# Mutations in a minibinder against a Patescibacteria ADP-ribose pyrophosphatase

Target, ADP-ribose pyrophosphatase from the Patescibacteria group: MIEWKLYLAKLLGKKRHTAYVLLEKEGKFLLVQESTSGIRGLWGLPGGGIDGGESPEQAAEREVEEESGFDVELIRKIAEIQDKKRNSVRHIFLGKIKSGELRIDKREHIDAGWFSKEEMQSLKLRGDWVIEAFDLI

Starting binder, 63 residues: SVEEFRAEVKAYLEENPEITRDVIDVLKVKLDVDDEEIEPEGWMEWLEEYLDEVVEMILEEAQ

Computed backbone of the complex, before any changes:
Amino acid sequence: MIEWKLYLAKLLGKKRHTAYVLLEKEGKFLLVQESTSGIRGLWGLPGGGIDGGESPEQAAEREVEEESGFDVELIRKIAEIQDKKRNSVRHIFLGKIKSGELRIDKREHIDAGWFSKEEMQSLKLRGDWVIEAFDLI
Amino acid sequence: SVEEFRAEVKAYLEENPEITRDVIDVLKVKLDVDDEEIEPEGWMEWLEEYLDEVVEMILEEAQ
Repeated sequence: MIEWKLYLAKLLGKKRHTAYVLLEKEGKFLLVQESTSGIRGLWGLPGGGIDGGESPEQAAEREVEEESGFDVELIRKIAEIQDKKRNSVRHIFLGKIKSGELRIDKREHIDAGWFSKEEMQSLKLRGDWVIEAFDLI
Repeated sequence: SVEEFRAEVKAYLEENPEITRDVIDVLKVKLDVDDEEIEPEGWMEWLEEYLDEVVEMILEEAQ
């Protein structure tokens, strides 16, 4: 028996919680273009799942660093966006760059870029929750 | 290798339909895709497009 089956079982038993950051720089926000086959080419906020033992804030900081290379300062929590159909909660934060430079892992993301609220309107987004998050700032 | 692991995961899901159903439900939540009903005969075909995501989710859980 390989440990991975135990990890799969653990994964299947959890309600999904995620954390994302509206990372602002000079009036624009960082978006990432997903490479995963189910959502390939769609744009979203940097973020992801909350690991066991992490707060939503810790997960947000970790995911942004992993996905973008930036060390970020979280300014405030904007919302907890519930998705009843999908039984999930998205924790949304506003953040600013503390240090680092943009670096993406092309195995995880096709591209990344800085977009204003107006510019993001032309992107294919991974879900309406991305628009909802932008509307709250 | 990632390809060998992917094949192992696929084989396990093919042998365990209740687990496959649960994986599909999680994927629909994670990927924010439509929650359309899929007949059991079509589960592995549907899942094939997302098998890399399943592999990634397992590896992330191990970290």

The target site comprised a helix bearing Trp4, Tyr7, Leu8, Leu11 and Leu12, and an adjoining region rich in basic residues, including Arg16, Lys85, Arg86, Arg90 and Arg126. All three helices of the starting binder touched the target helix, and binder helix 2 also reached the basic region.

Every structure here, like every gain, loss or unchanged result, was computed rather than measured. Each round was compared with the baseline, the best design up to that point.

## Round 1: p.Phe5Leu

Binder Phe5, in helix 1, rested against target Trp4. The predicted effect of p.Phe5Leu on binding, judged against the baseline, was neutral, and Phe5 was retained. Leucine made the same contact, suggesting that either hydrophobic side chain could cover the indole.

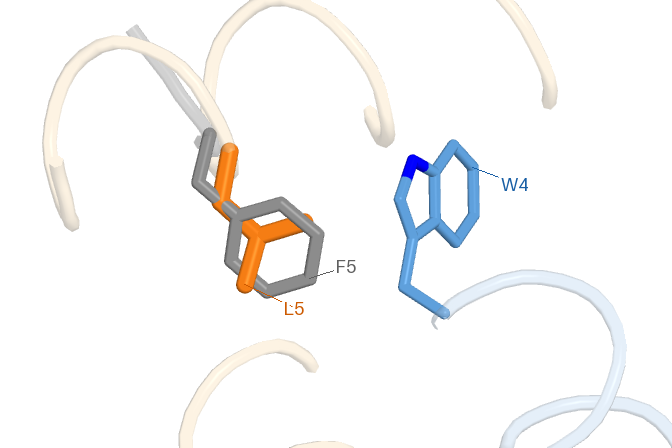
Binder p.Phe5Leu at target Trp4, with the old binder laid onto the new pose (old side chain gray, new orange, target residues blue). Dashes in these pictures mark polar contacts in a single prediction; only those that persist from model to model count as bonds in the text.

## Round 2: p.Asp25Asn

Binder Asp25, in helix 2, had no consistent contact with the target. The model suggested that p.Asp25Asn left affinity higher than before, and the mutation was adopted. Asn25 lay against target Arg86. A neutral amide apparently suited this position better than a carboxylate, despite the nearby positive charge.

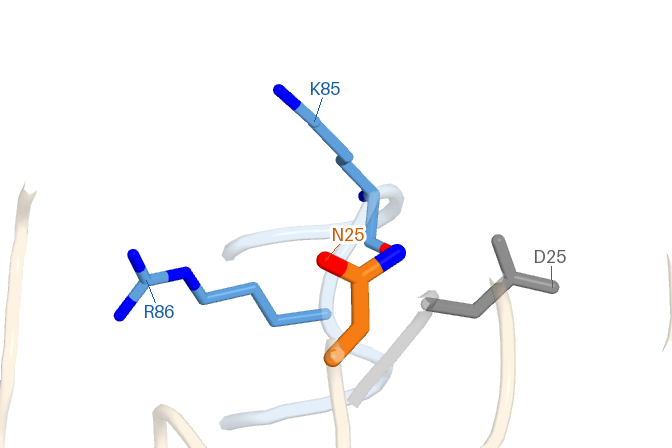
Binder p.Asp25Asn with target Lys85 and Arg86.

## Round 3: p.Asp34Glu, p.Glu61Leu and p.Ala62Asn

Binder loop residue Asp34 formed salt bridges with target Arg86, Arg90 and Arg126 and a hydrogen bond to Trp129. In binder helix 3, Glu61 touched target Tyr7, Lys10 and Leu11 and paired with the charges of Lys10 and Lys14, while binder Ala62 touched target Tyr7.

With these mutations, predicted binding weakened sharply, and the baseline stood. The binder could not be placed reliably. A longer acid at 34, lost charge at 61 or added polarity at 62 could each have contributed.

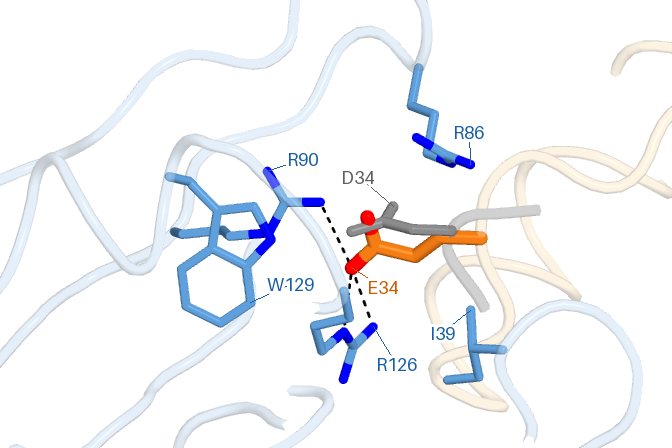
Binder p.Asp34Glu with target Ile39, Arg86, Arg90, Arg126 and Trp129.

## Round 4: p.Glu8Asp, p.Val9Ile and p.Glu36Ile

Binder Glu8 and Val9, in helix 1, contacted target Trp4, Glu8 also through a hydrogen bond. Binder loop residue Glu36 had no stable partner. The mutant was expected to bind more avidly than the baseline, and all three mutations were carried forward.

Asp8 and Ile9 still touched Trp4, without the hydrogen bond, and Ile36 met target Gly38. Among other gains, binder Val33 reached target Ile39. Added nonpolar contact may have helped, but this round could not apportion credit.

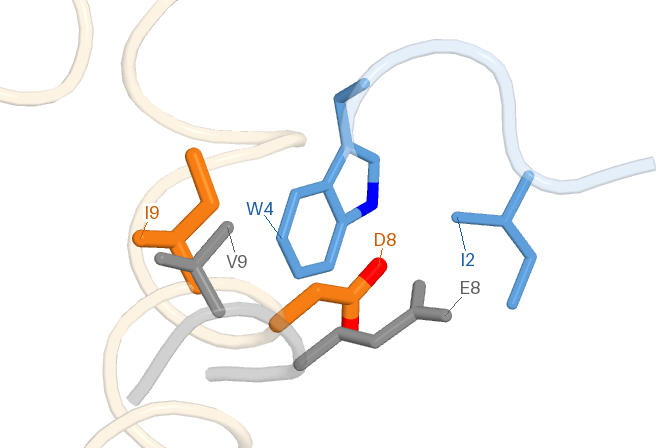
Binder p.Glu8Asp and p.Val9Ile with target Ile2 and Trp4.

## Round 5: p.Asp22Asn, p.Val29Gly and p.Glu61Leu

In binder helix 2, Asp22 touched target Leu12, and Val29 touched target Arg16, Arg86 and Ser88. Binder Glu61 lay along the target helix, paired with its Lys14. The computed effect on binding was a large reduction, and the mutations were discarded.

No dependable pose emerged. Glycine removes side-chain packing and destabilizes helices, and leucine cannot form a salt bridge, but the individual effects remained unresolved.

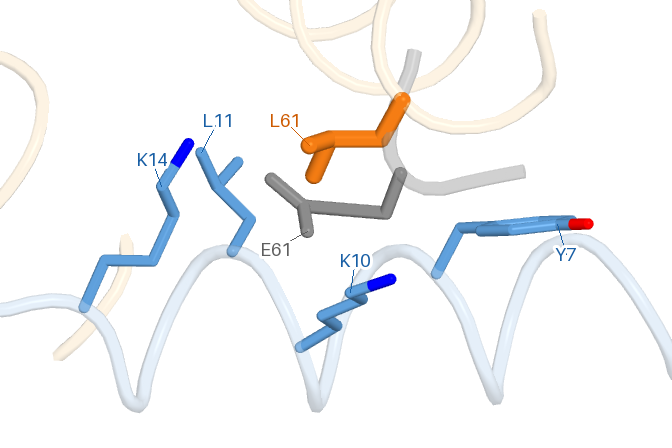
Binder p.Glu61Leu with target Tyr7, Lys10, Leu11 and Lys14.

## Round 6: p.Ile58Trp

Binder Ile58, in helix 3, sat against target Tyr7 and Leu8. The model suggested that p.Ile58Trp left affinity far lower than before, so isoleucine stayed. The complex had no well-defined arrangement, plausibly because the indole was too bulky to fit between the helices.

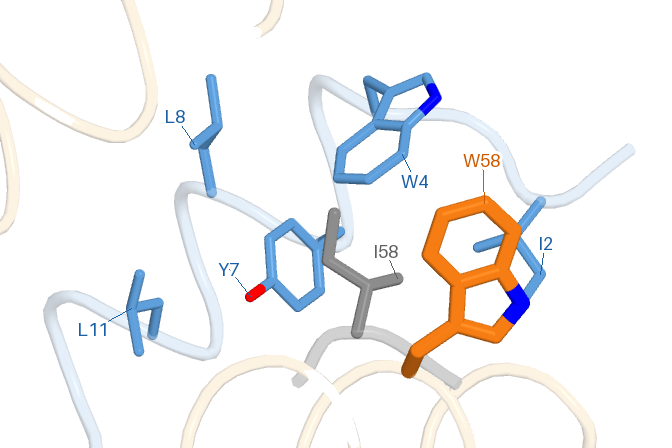
Binder p.Ile58Trp with target Ile2, Trp4, Tyr7, Leu8 and Leu11.

## Round 7: p.Leu51Phe

Binder Leu51, in helix 3, made no persistent target contact. With p.Leu51Phe, predicted binding improved, giving a new baseline. Phe51 likewise lacked a target partner, so contacts did not explain the gain. Better packing within the binder was one possibility.

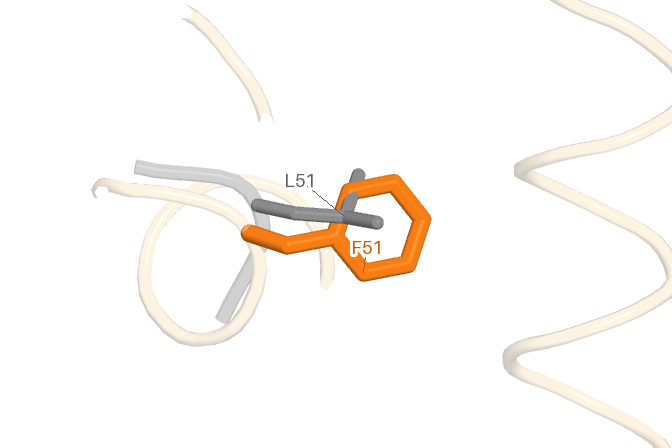
Binder p.Leu51Phe, with no target residue near enough to draw.

## Round 8: p.Ile36Glu

This mutation restored the original loop residue where binder Ile36 touched target Gly38. The revertant was expected to bind much less avidly than the baseline, and Ile36 was kept.

Glu36 only grazed target Gly38 and Arg86. Binder Asp35 lost its bonds to target Arg90 and Trp129, and binder Val26 lost target Leu11. Isoleucine probably helped seat the loop so that its acidic neighbor could engage, which would support a role in the round 4 gain.

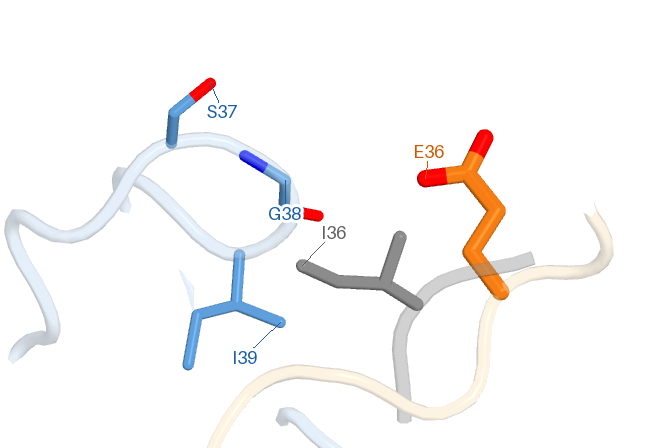
Binder p.Ile36Glu with target Ser37, Gly38 and Ile39.

## Round 9: p.Asn25Asp

Binder Asn25 lay against target Arg86. The predicted effect of restoring aspartate was a reduction in binding, and asparagine remained. Asp25 also touched Arg86, so that contact alone could not account for the preference for the amide, now seen in both directions.

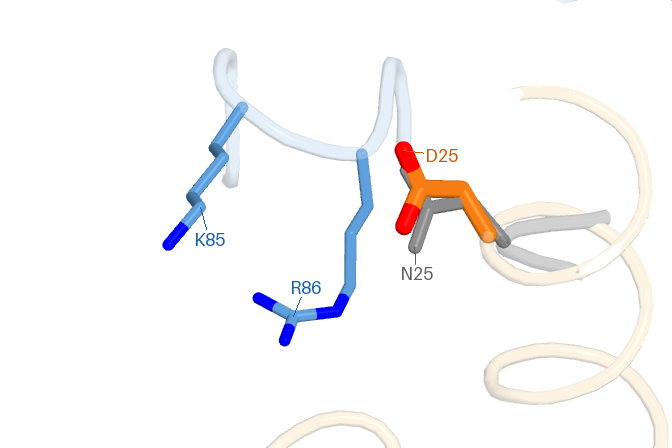
Binder p.Asn25Asp with target Lys85 and Arg86.

## Round 10: p.Glu61Ile

Binder Glu61 contacted target Tyr7, Lys10, Leu11 and Lys14, forming a salt bridge with the last. The model suggested that p.Glu61Ile left affinity lower than before, and it was not adopted.

Ile61 kept the first three contacts but lost Lys14. Binder Asp35 also lost its salt bridge to target Arg126, although binder Asp34 gained a hydrogen bond to target Trp129. Glutamate apparently supplied both packing and charge pairing, and isoleucine replaced only the packing.

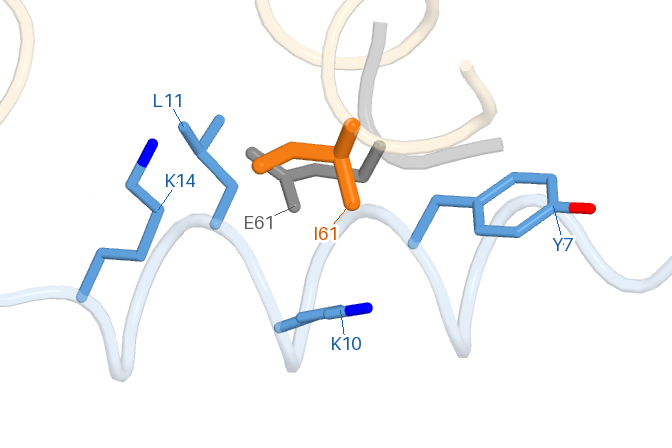
Binder p.Glu61Ile with target Tyr7, Lys10, Leu11 and Lys14.

## Round 11: p.Lys28Leu

Binder Lys28, in helix 2, held its positive charge near target Arg86. With p.Lys28Leu, predicted binding improved greatly, and this design became the baseline.

Leu28 scarcely reached Arg86, but binder Asn25 gained a hydrogen bond to that arginine. Binder Ile58 gained contact with target Trp4, while binder Val26 lost target Leu11. Relief of charge repulsion seemed a likelier cause than packing by the leucine.

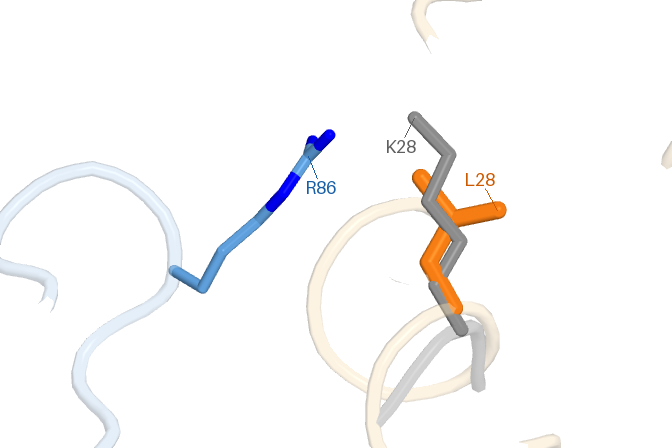
Binder p.Lys28Leu with target Arg86.

## Round 12: p.Ile19Val

Binder Ile19, in helix 2, only brushed target Leu8 and Leu12. The binder with p.Ile19Val was expected to bind about as avidly as the baseline, which was retained. Valine was equally peripheral, so the missing methyl group probably mattered little.

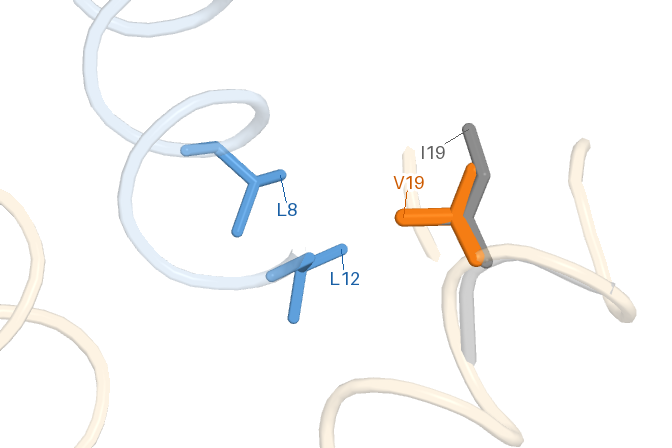
Binder p.Ile19Val with target Leu8 and Leu12.

## Round 13: p.Glu37Lys

Binder loop residue Glu37 formed salt bridges with target Lys85 and Arg86. The computed effect of p.Glu37Lys on binding was neutral, and Glu37 stayed.

Lys37 made only glancing contact with target Gly38. Both bridges disappeared, as did the hydrogen bonds of binder Asn25, while binder Asp32 gained packing against target Tyr20 and Gly48. The contacts did not readily explain this tolerance, though rearrangement may have offset the losses.

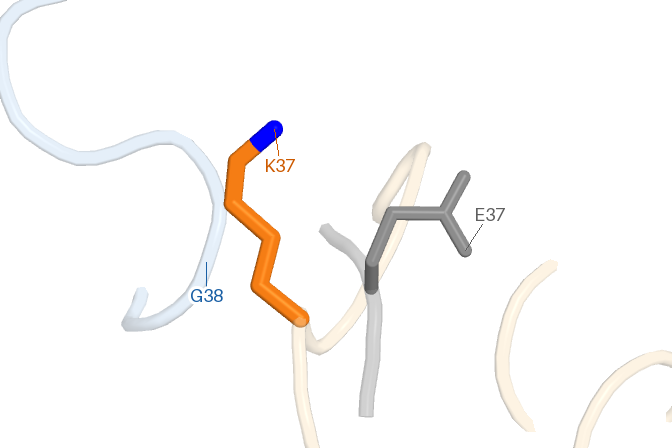
Binder p.Glu37Lys with target Gly38, the old binder laid onto the new pose.

## Round 14: p.Asp8Glu

Binder Asp8, in helix 1, made marginal contact with target Trp4. The model suggested that p.Asp8Glu left affinity about where it was, and Asp8 was kept. The longer glutamate lay more fully against Trp4 without evident benefit, implying that position 8 had contributed little in round 4.

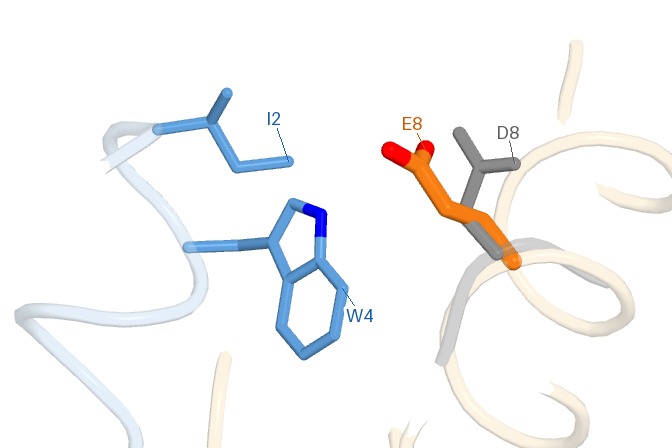
Binder p.Asp8Glu with target Ile2 and Trp4.

## Round 15: p.Val29Trp

Binder Val29, in helix 2, sat among target Arg16, Arg86 and Ser88. With p.Val29Trp, predicted binding weakened, and valine was retained.

Trp29 kept target Arg16 but otherwise shifted to target Thr18 and Gly49. Despite added packing along the target helix, binder Asn25 lost its hydrogen bonds to target Lys85 and Arg86, and binder Glu37 lost its bridge to Arg86. The large ring probably disturbed this polar network.

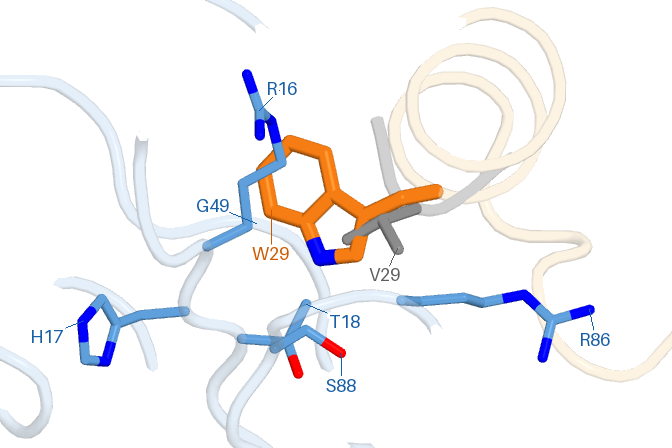
Binder p.Val29Trp with target Arg16, His17, Thr18, Gly49, Arg86 and Ser88.

## Round 16: p.Tyr12Ile, p.Asp34Tyr and p.Glu61Leu

Binder Tyr12, in helix 1, covered target Trp4, Lys5 and Leu8. Binder Asp34 bridged target Arg90 and Arg126, contacted Arg86 and lay near the like charge of Asp83. Binder Glu61 paired with target Lys14. The triple mutant was expected to bind far less avidly than the baseline and was discarded.

Ile12 lost Trp4 and only skimmed the other two residues. Tyr34 hydrogen-bonded to target Thr18 and Arg90 but formed no salt bridges, and Leu61 lost Lys14. Lost charge pairing and aromatic coverage were plausible causes, though none was isolated.

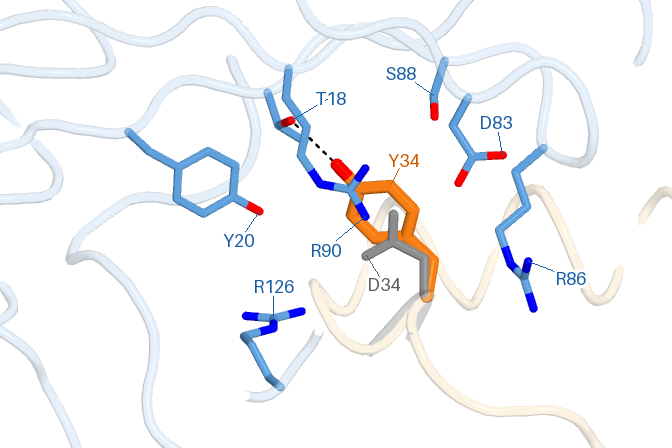
Binder p.Asp34Tyr with target Thr18, Tyr20, Asp83, Arg86, Ser88, Arg90 and Arg126.

## Final design and preferences of the target

The best design, from round 11, carried p.Glu8Asp, p.Val9Ile, p.Asp25Asn, p.Lys28Leu, p.Glu36Ile and p.Leu51Phe. It was predicted to bind far better than the starting binder, through a confidently modeled interface.

Final binder: SVEEFRADIKAYLEENPEITRDVINVLLVKLDVDDIEIEPEGWMEWLEEYFDEVVEMILEEAQ

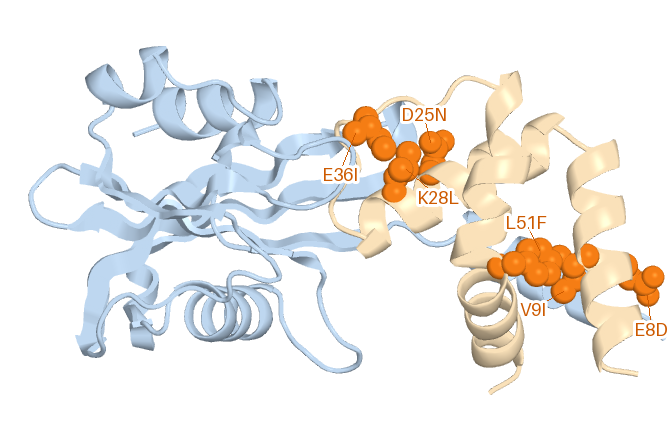
The final complex, with the target pale blue, the binder pale orange and side chains that differ from the start as orange spheres.

Along the target helix, the predictions favored a largely hydrophobic binder face built from Phe5, Ile9, Tyr12, Val23, Met57 and Ile58, with leucine equally acceptable at position 5. At its edge they preferred binder Glu61, which both packed and paired with target Lys14.

In the basic region, the favored design offered binder Asp32, Asp34 and Asp35 to target Arg90 and Arg126, although these acids were never varied singly. Single mutations supported a nonpolar Ile36 in that loop and, near target Arg86, an amide at binder position 25, an uncharged leucine at 28 and a compact valine at 29. Binder Phe51 was favored without steady target contact.

The predictions argued against tryptophan at binder positions 29 and 58, lysine at 28, acids at 25 and 36, and a hydrophobic replacement for Glu61. Charge preferences were local: an acid did not always help near this basic surface, and a lysine was tolerated at binder position 37.